Client: What is the target, and where does the binder sit on it?

Consultant: It is a bacterial thioesterase, and the binder, a nanobody, is modelled on a patch spanning helices, strands and loops. All structures and outcomes here are computed, so any change in binding is a prediction rather than a measurement.

Client: The target sequence is: MKDTLKAGIANEASYEVTEDLSPPHLPVKVLSTPSMIQWIEGTCLMTAQPHLDEGETTVGVHVCVSHSGPARAGERVQVRVRLKEIRKRRLVFETEVHAPQGVISEGTHERSVIGRRRFG

The starting nanobody, numbered sequentially rather than by an antibody scheme, is: EVQLQASGGGFVQPGGSLRLSCAASGYSISDFDMGWFRQAPGKEREFVSAIDWDDDGRTYYADSVKGRFTISRDNSKNTVYLQMNSLRAEDTATYYCAPFLLLPGGRYVVPKNYWGQGTQVTVSS

This is the structural model for those sequences.
Amino acid sequence: MKDTLKAGIANEASYEVTEDLSPPHLPVKVLSTPSMIQWIEGTCLMTAQPHLDEGETTVGVHVCVSHSGPARAGERVQVRVRLKEIRKRRLVFETEVHAPQGVISEGTHERSVIGRRRFG
Amino acid sequence: EVQLQASGGGFVQPGGSLRLSCAASGYSISDFDMGWFRQAPGKEREFVSAIDWDDDGRTYYADSVKGRFTISRDNSKNTVYLQMNSLRAEDTATYYCAPFLLLPGGRYVVPKNYWGQGTQVTVSS
Repeated sequence: MKDTLKAGIANEASYEVTEDLSPPHLPVKVLSTPSMIQWIEGTCLMTAQPHLDEGETTVGVHVCVSHSGPARAGERVQVRVRLKEIRKRRLVFETEVHAPQGVISEGTHERSVIGRRRFG
Repeated sequence: EVQLQASGGGFVQPGGSLRLSCAASGYSISDFDMGWFRQAPGKEREFVSAIDWDDDGRTYYADSVKGRFTISRDNSKNTVYLQMNSLRAEDTATYYCAPFLLLPGGRYVVPKNYWGQGTQVTVSS
């Protein structure tokens, strides 16, 4: 882990909701919880990675987020993340997801810093 | 700070060639999938080409550029390249490079702060 890996590091990414991201059990095309969580994880991963030593990466170890509103196919959401805390090799992110009508997710996501010595 | 400097753009006639370079500073590209993206006036930014981080370095191309563009990387120079041949007027755009994460379904993540300064490519007679 590099000295630049500090609490307060933040970023965001924008994602379009497409029909293939909808839960199969619902009659309308809205962003599923698993797909939203995938975007939260990807945004956190990419936010941390430049601050790691060469050959290091992160793996998800905890997700605790709400999913309090819909995002429909054709809409865009913003995933905002901030590194709140570092506990040894554990990175604690605060996360939010914003749809056009307001916040649809808030919570935390934790990642562990590991070596990439395995094949992938 | 993550810094990306794209260069090598310019004016070229249809059928011509250009080679773009993207030098990264503040991080090593050897741990990232790297991509080229472009944005024409009045359009959204679109994917152009990508190269995987691993030693086998698989490459990917948008259908509109397959067979004409070649992406490469030199980790020792912390640099990604895009060789553009047989250029067409439709290739006129600002070209950007960025680290990215590929997600299932062909989606990608580029956090907002990682978009660097682009380089202009203009294809016109």

With that as the reference, what does the mutant D31N/L101V/K112M do?

Consultant: In CDR1, Asp31 touches target Glu54 and hydrogen-bonds to Gly55 and Arg116. In CDR3, Leu101 rests on target Gly42 and Met46, while the Lys112 backbone bonds to target Asn11 and Glu12. Predicted affinity is much lower. No reliable pose emerges, so no single substitution can be blamed.

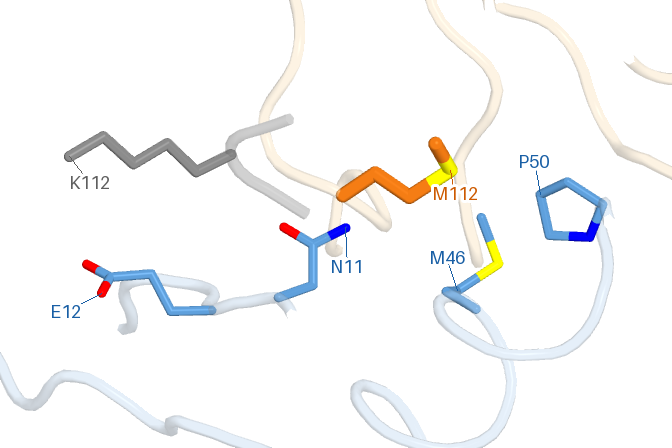
K112M on the reference pose near target Asn11 and Glu12, with the old side chain gray, the new orange and target residues blue. In every panel, a dashed line is a polar contact in that particular model; the text goes by what most predictions agree on, which may be fewer bonds.

Client: What about P99I/N113V?

Consultant: Both lie in CDR3, where Pro99 grazes target Met46 and Asn113 hydrogen-bonds to target Ala10 and Asn11. The predicted effect is strongly negative, with the binder's placement uncertain. Valine has no side-chain hydrogen bonds to offer, and losing proline may loosen the loop.

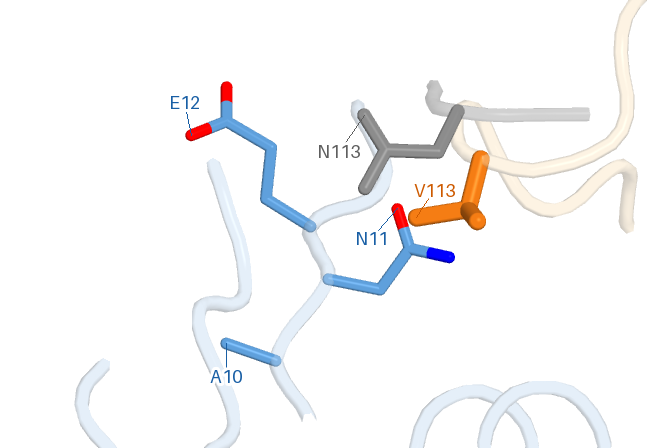
N113V on the reference pose, beside target Ala10, Asn11 and Glu12.

Client: And D31N/R107H/V109I?

Consultant: Asp31 again lies against target Glu54. In CDR3, Arg107 bonds to target Thr18 and touches Leu21, and Val109 sits on target Tyr15 and Met46. Predicted affinity is higher, making this the reference. Asn31 adds a bond to the target's Asp53 backbone, His107 adds one to target Asp20, and Ile109 covers target Tyr15 and Gly42. Binder Leu103 replaces Pro104 against target Gln38. Removing a negative charge beside acidic residues may help, though the credit is shared.

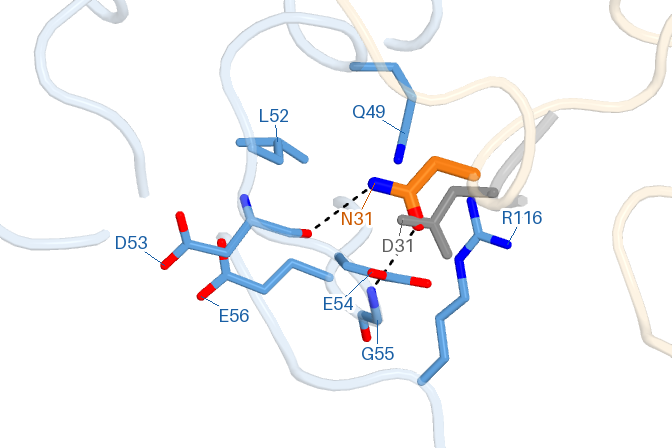
D31N with target Asp53, Glu54, Gly55 and Arg116.

Client: How does S30T/F32H compare?

Consultant: In CDR1, Ser30 hydrogen-bonds to target Glu54, and Phe32 lies across target Met46, Gln49 and Pro50. The predicted effect is positive, so the reference takes both substitutions. The Thr30 backbone bonds to target Arg116, and His32 keeps Met46 and Gln49 but leaves Pro50. Binder Asn31 trades target residues 53 to 55 for hydrogen bonds with Gln49, which may seat the loop better.

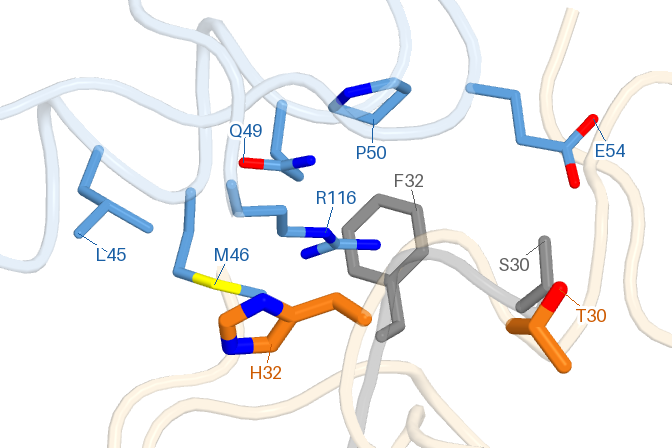
S30T/F32H with target Met46, Gln49, Pro50, Glu54 and Arg116.

Client: What happens with P99S/P104Q/I109R?

Consultant: These CDR3 prolines only brush target Met46 and Gln38, respectively, while Ile109 contacts target Tyr15 and Gly42. Predicted affinity falls steeply, and there is no dependable pose. A long, charged arginine probably suits that nonpolar spot poorly, and the loop also loses the stiffness of both prolines.

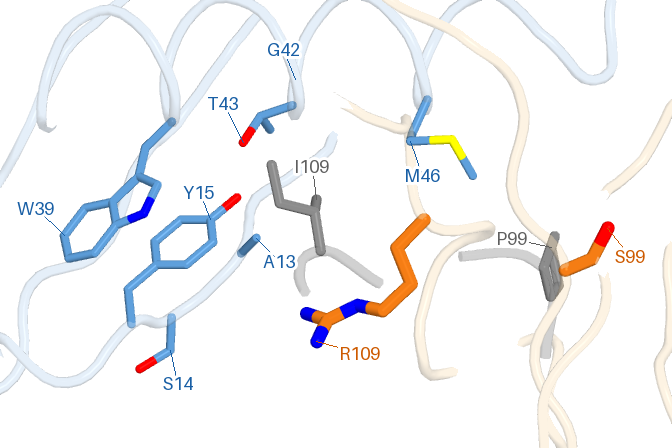
P99S/I109R on the reference pose, near target Tyr15, Gly42 and Met46.

Client: And P99G/Y114S?

Consultant: Pro99 skims target Met46. Tyr114, ending CDR3, presses on target Met46 and Pro50 and hydrogen-bonds to the backbone of Met46 and Thr47. The predicted effect is large and negative. Gly99 still skims Met46, but Ser114 makes no lasting contact, and binder Tyr27 leaves target Pro50. Serine is probably too short to replace the ring and its hydroxyl.

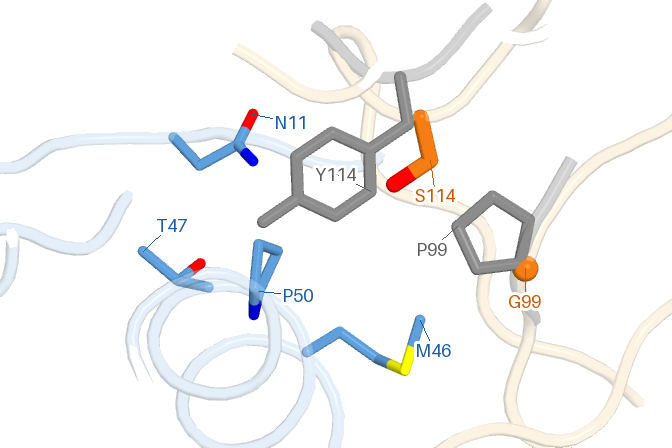
P99G/Y114S with target Met46, Thr47 and Pro50.

Client: What does N31D/W53S give?

Consultant: Asn31 hydrogen-bonds to target Gln49 and Arg116, and Trp53 in CDR2 leans on that same arginine. Predicted affinity is far lower. Asp31 forms a salt bridge with Arg116 but loses the Gln49 bonds, and Ser53 has no stable contact. The new charge pair apparently cannot make up for those losses.

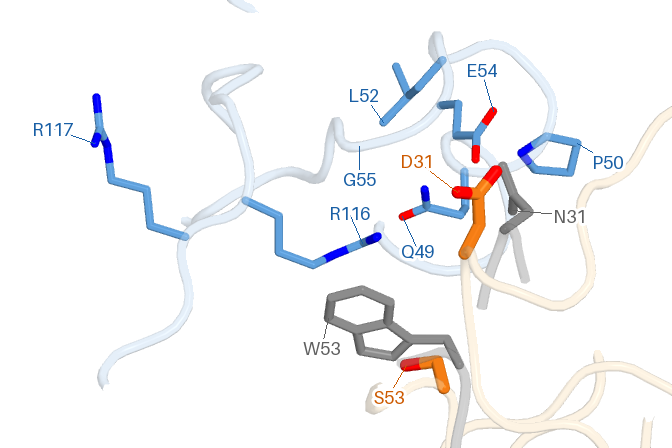
N31D/W53S with target Gln49 and Arg116.

Client: How about P99I/G105N?

Consultant: Pro99 has only its light touch on target Met46, and Gly105, also in CDR3, has no persistent contact. The predicted effect is sharply negative, leaving the pose unresolved. The old contacts do not explain this; proline and glycine may instead be shaping the loop.

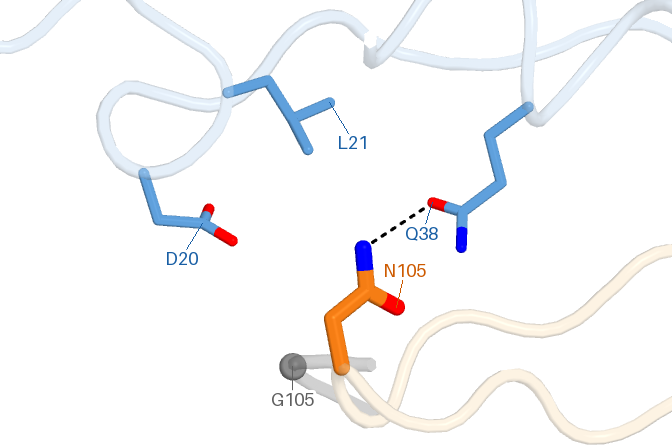
G105N with target Asp20, Leu21 and Gln38.

Client: And W53S/H107Q/K112T?

Consultant: Trp53 contacts target Arg116, His107 rests on target Thr18 and Leu21 and bonds to Asp20, and Lys112 holds target Asn11 and Glu12 through its backbone. This mutant has much lower predicted affinity. Ser53 now bonds to Arg116, Gln107 bonds only to the target's Glu16 backbone, and Thr112 adds a bond to Glu12. New hydrogen bonds seem a poor exchange for the packing of the rings.

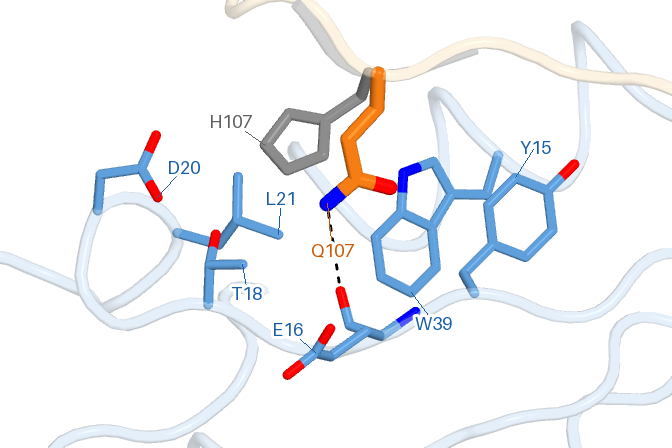
H107Q with target Glu16, Thr18, Asp20 and Leu21.

Client: What of Y27G/N31Y/I109V?

Consultant: Tyr27 in CDR1 lies on target Pro50, Asn31 bonds to target Gln49 and Arg116, and Ile109 covers target Tyr15 and Gly42. A large negative effect is predicted, without a trustworthy pose. Valine at 109 was accommodated in the starting design, so stripping the ring from 27 or crowding 31 seems the likelier cause.

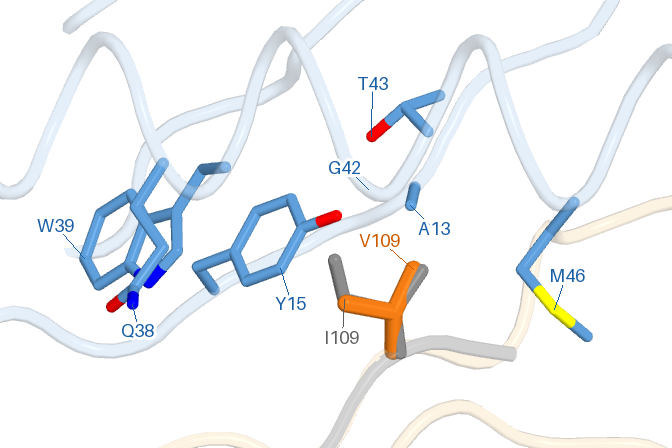
I109V with target Tyr15, Gly42 and Met46.

Client: And P104S/Y108R/P111K?

Consultant: In CDR3, Pro104 and Tyr108 have faint contacts with target Gln38 and Tyr15, respectively, and Pro111 sits against target Asn11 and Met46. Predicted affinity drops a long way, and no convincing complex forms. Lysine may be unwelcome beside the nonpolar methionine, though the other substitutions could also disturb the loop.

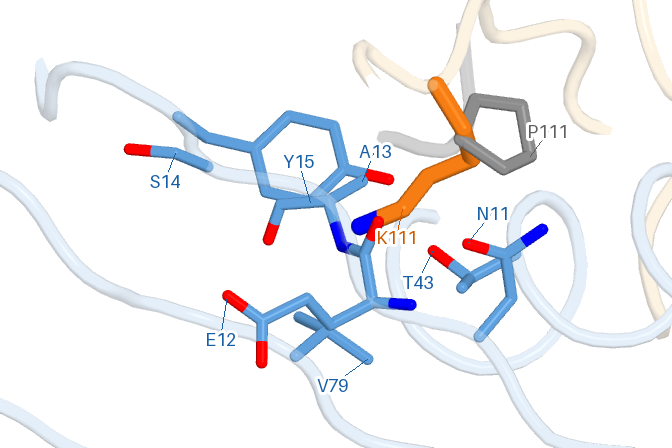
P111K on the reference pose, near target Asn11, Glu12 and Thr43.

Client: How does T30W/N31T/P111I fare?

Consultant: Thr30 and Asn31 make backbone bonds to target Arg116, Asn31 also holds target Gln49, and Pro111 meets target Asn11 and Met46. The predicted effect is heavily negative. Trp30 moves onto target Glu54, and Thr31 keeps only Arg116. Ile111 adds target Thr43, but binder Asn113 and Tyr114 lose packing on Asn11 and Met46, respectively. The lost Gln49 bonds may contribute.

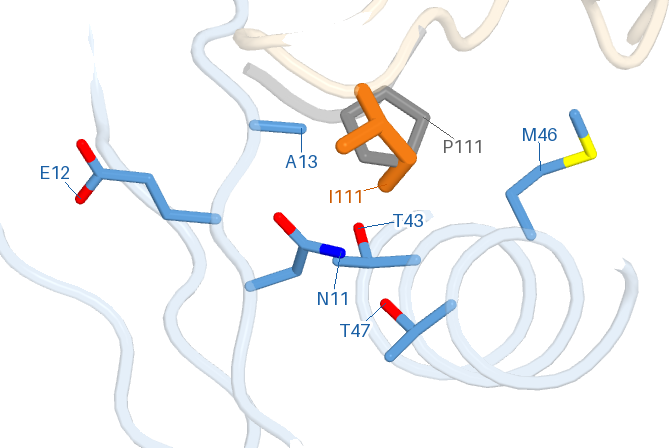
P111I with target Asn11, Thr43 and Met46.

Client: What about H32E/K112L?

Consultant: His32 lies on target Met46 and Gln49, and Lys112 pairs its backbone with target Glu12 and bonds to Asn11. Predicted affinity is greatly reduced, and the binder finds no clear position. Swapping a ring for a carboxylate next to methionine could be costly, but the leucine's part is unknown.

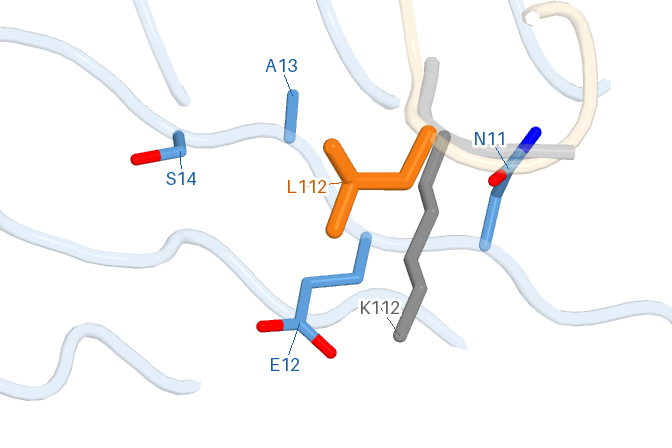
K112L with target Asn11, Glu12 and Ala13.

Client: And N31D/H32F?

Consultant: Both restore starting residues, where Asn31 bonds to target Gln49 and Arg116 and His32 touches target Met46 and Gln49. The predicted effect is strongly negative. Phe32 regains target Pro50, but Asp31 cannot keep the Gln49 hydrogen bonds, and the binder's framework Glu44 loses a salt bridge to target Arg76. Those polar links appear to outweigh the added packing.

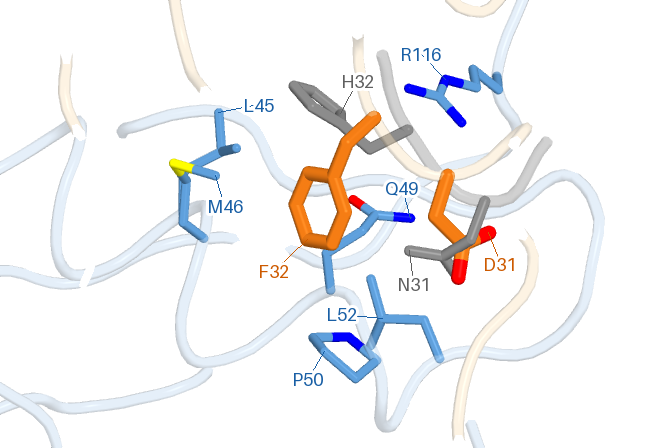
N31D/H32F with target Met46, Gln49, Pro50 and Arg116.

Client: What does N31D/K112S do?

Consultant: Asn31 engages target Gln49 and Arg116, and Lys112 engages target Asn11 and Glu12. Here predicted affinity is far lower. Ser112 preserves the lysine's contacts and adds a bond to the Glu12 backbone, whereas Asp31 leaves Gln49 altogether. That points toward position 31, since aspartate lacks the amide with which asparagine can donate to a backbone carbonyl.

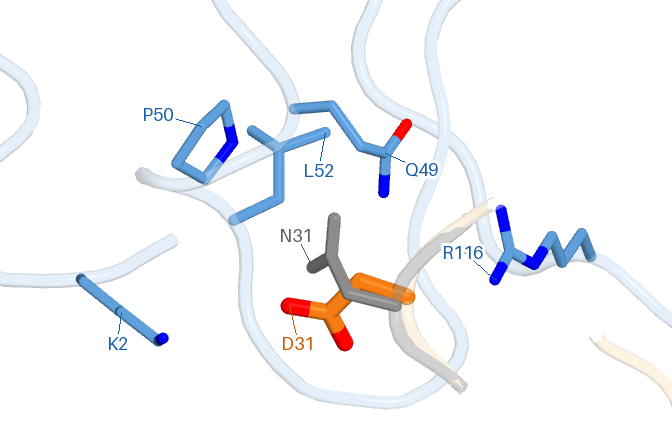
N31D with target Gln49 and Arg116.

Client: And P111L/K112S?

Consultant: Pro111 rests on target Asn11 and Met46, beside the backbone bonds from Lys112 to target Asn11 and Glu12. The predicted effect is positive, and this mutant becomes the reference. Leu111 keeps both partners, while Ser112 gives up Asn11 and adds a bond to the Glu12 backbone. Binder Asn113 loses some contact with Asn11, and framework Val2 leaves target Pro50. Leucine may fill the space better and serine may secure the strand pairing, though neither is tested alone.

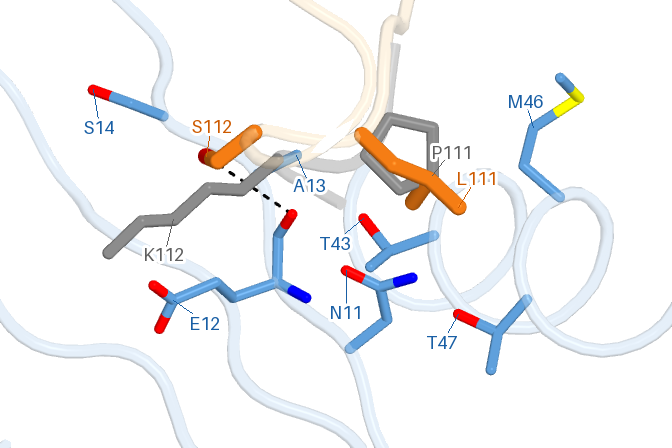
P111L/K112S with target Asn11, Glu12, Thr43 and Met46.

Client: How about L101I/P104N?

Consultant: Leu101 lies on target Gly42 and Met46, and Pro104 hardly reaches target Gln38. Predicted affinity is essentially unchanged, so the reference stays. Ile101 keeps both contacts and adds target Leu45, while Asn104 has no regular partner. A similar-sized nonpolar residue seems to serve at 101, and proline looks dispensable at 104.

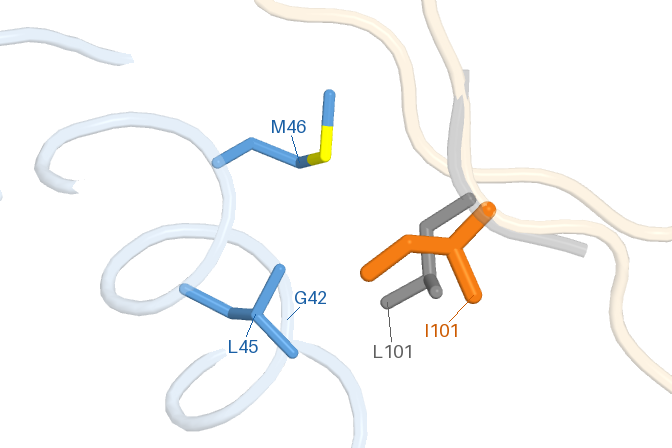
L101I with target Gly42, Leu45 and Met46.

Client: And L101Y/L111D/S112D?

Consultant: Leu101 and Leu111 both touch target Met46, along with Gly42 and Asn11, respectively, and Ser112 bonds to target Glu12. The predicted effect is very negative, with no credible pose. The aspartates probably put charge against methionine and near the like-charged Glu12, and tyrosine may be too bulky over Gly42.

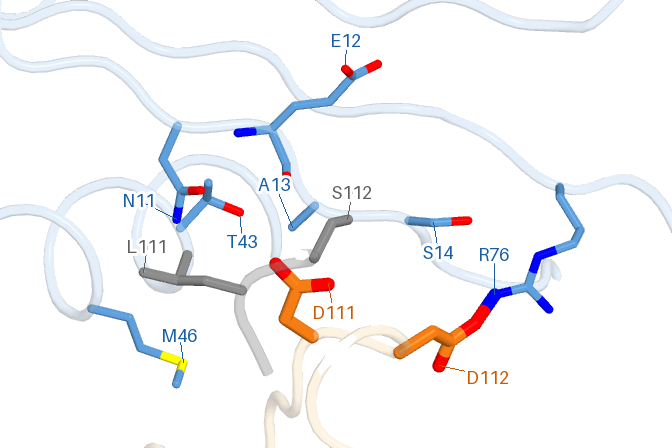
L111D/S112D with target Asn11, Glu12 and Met46.

Client: Which design comes out best overall?

Consultant: The one carrying S30T/D31N/F32H/R107H/V109I/P111L/K112S, with a confidently modelled interface and much higher predicted affinity than the start.

Its sequence is: EVQLQASGGGFVQPGGSLRLSCAASGYSITNHDMGWFRQAPGKEREFVSAIDWDDDGRTYYADSVKGRFTISRDNSKNTVYLQMNSLRAEDTATYYCAPFLLLPGGHYIVLSNYWGQGTQVTVSS

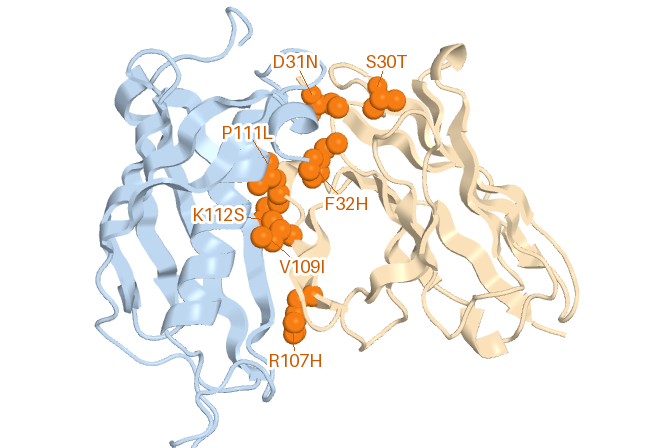
The final complex, target pale blue and binder pale orange, with side chains that differ from the start as orange spheres.

Client: So what does this target want from a binder?

Consultant: The predictions favor nonpolar cover for the target's Gly42, Met46 and nearby Tyr15, from leucine or isoleucine at binder 101, isoleucine at 109 and leucine at 111. They favor asparagine at 31 and histidine at 32 against target Gln49, histidine at 107 by target Thr18, Asp20 and Leu21, and serine at 112 bonding to the target's Glu12 backbone. They also favor keeping binder Tyr27 and Tyr114 near target Pro50, Trp53 on target Arg116 and Asn113 at target Asn11.

Since substitutions come in groups, the warnings are inferences. The predictions argue against aspartate at binder 31, charged residues at 32, 109 or 111, shrinking the aromatic contacts, and replacing Pro99, which hardly meets the target but may hold CDR3 in shape.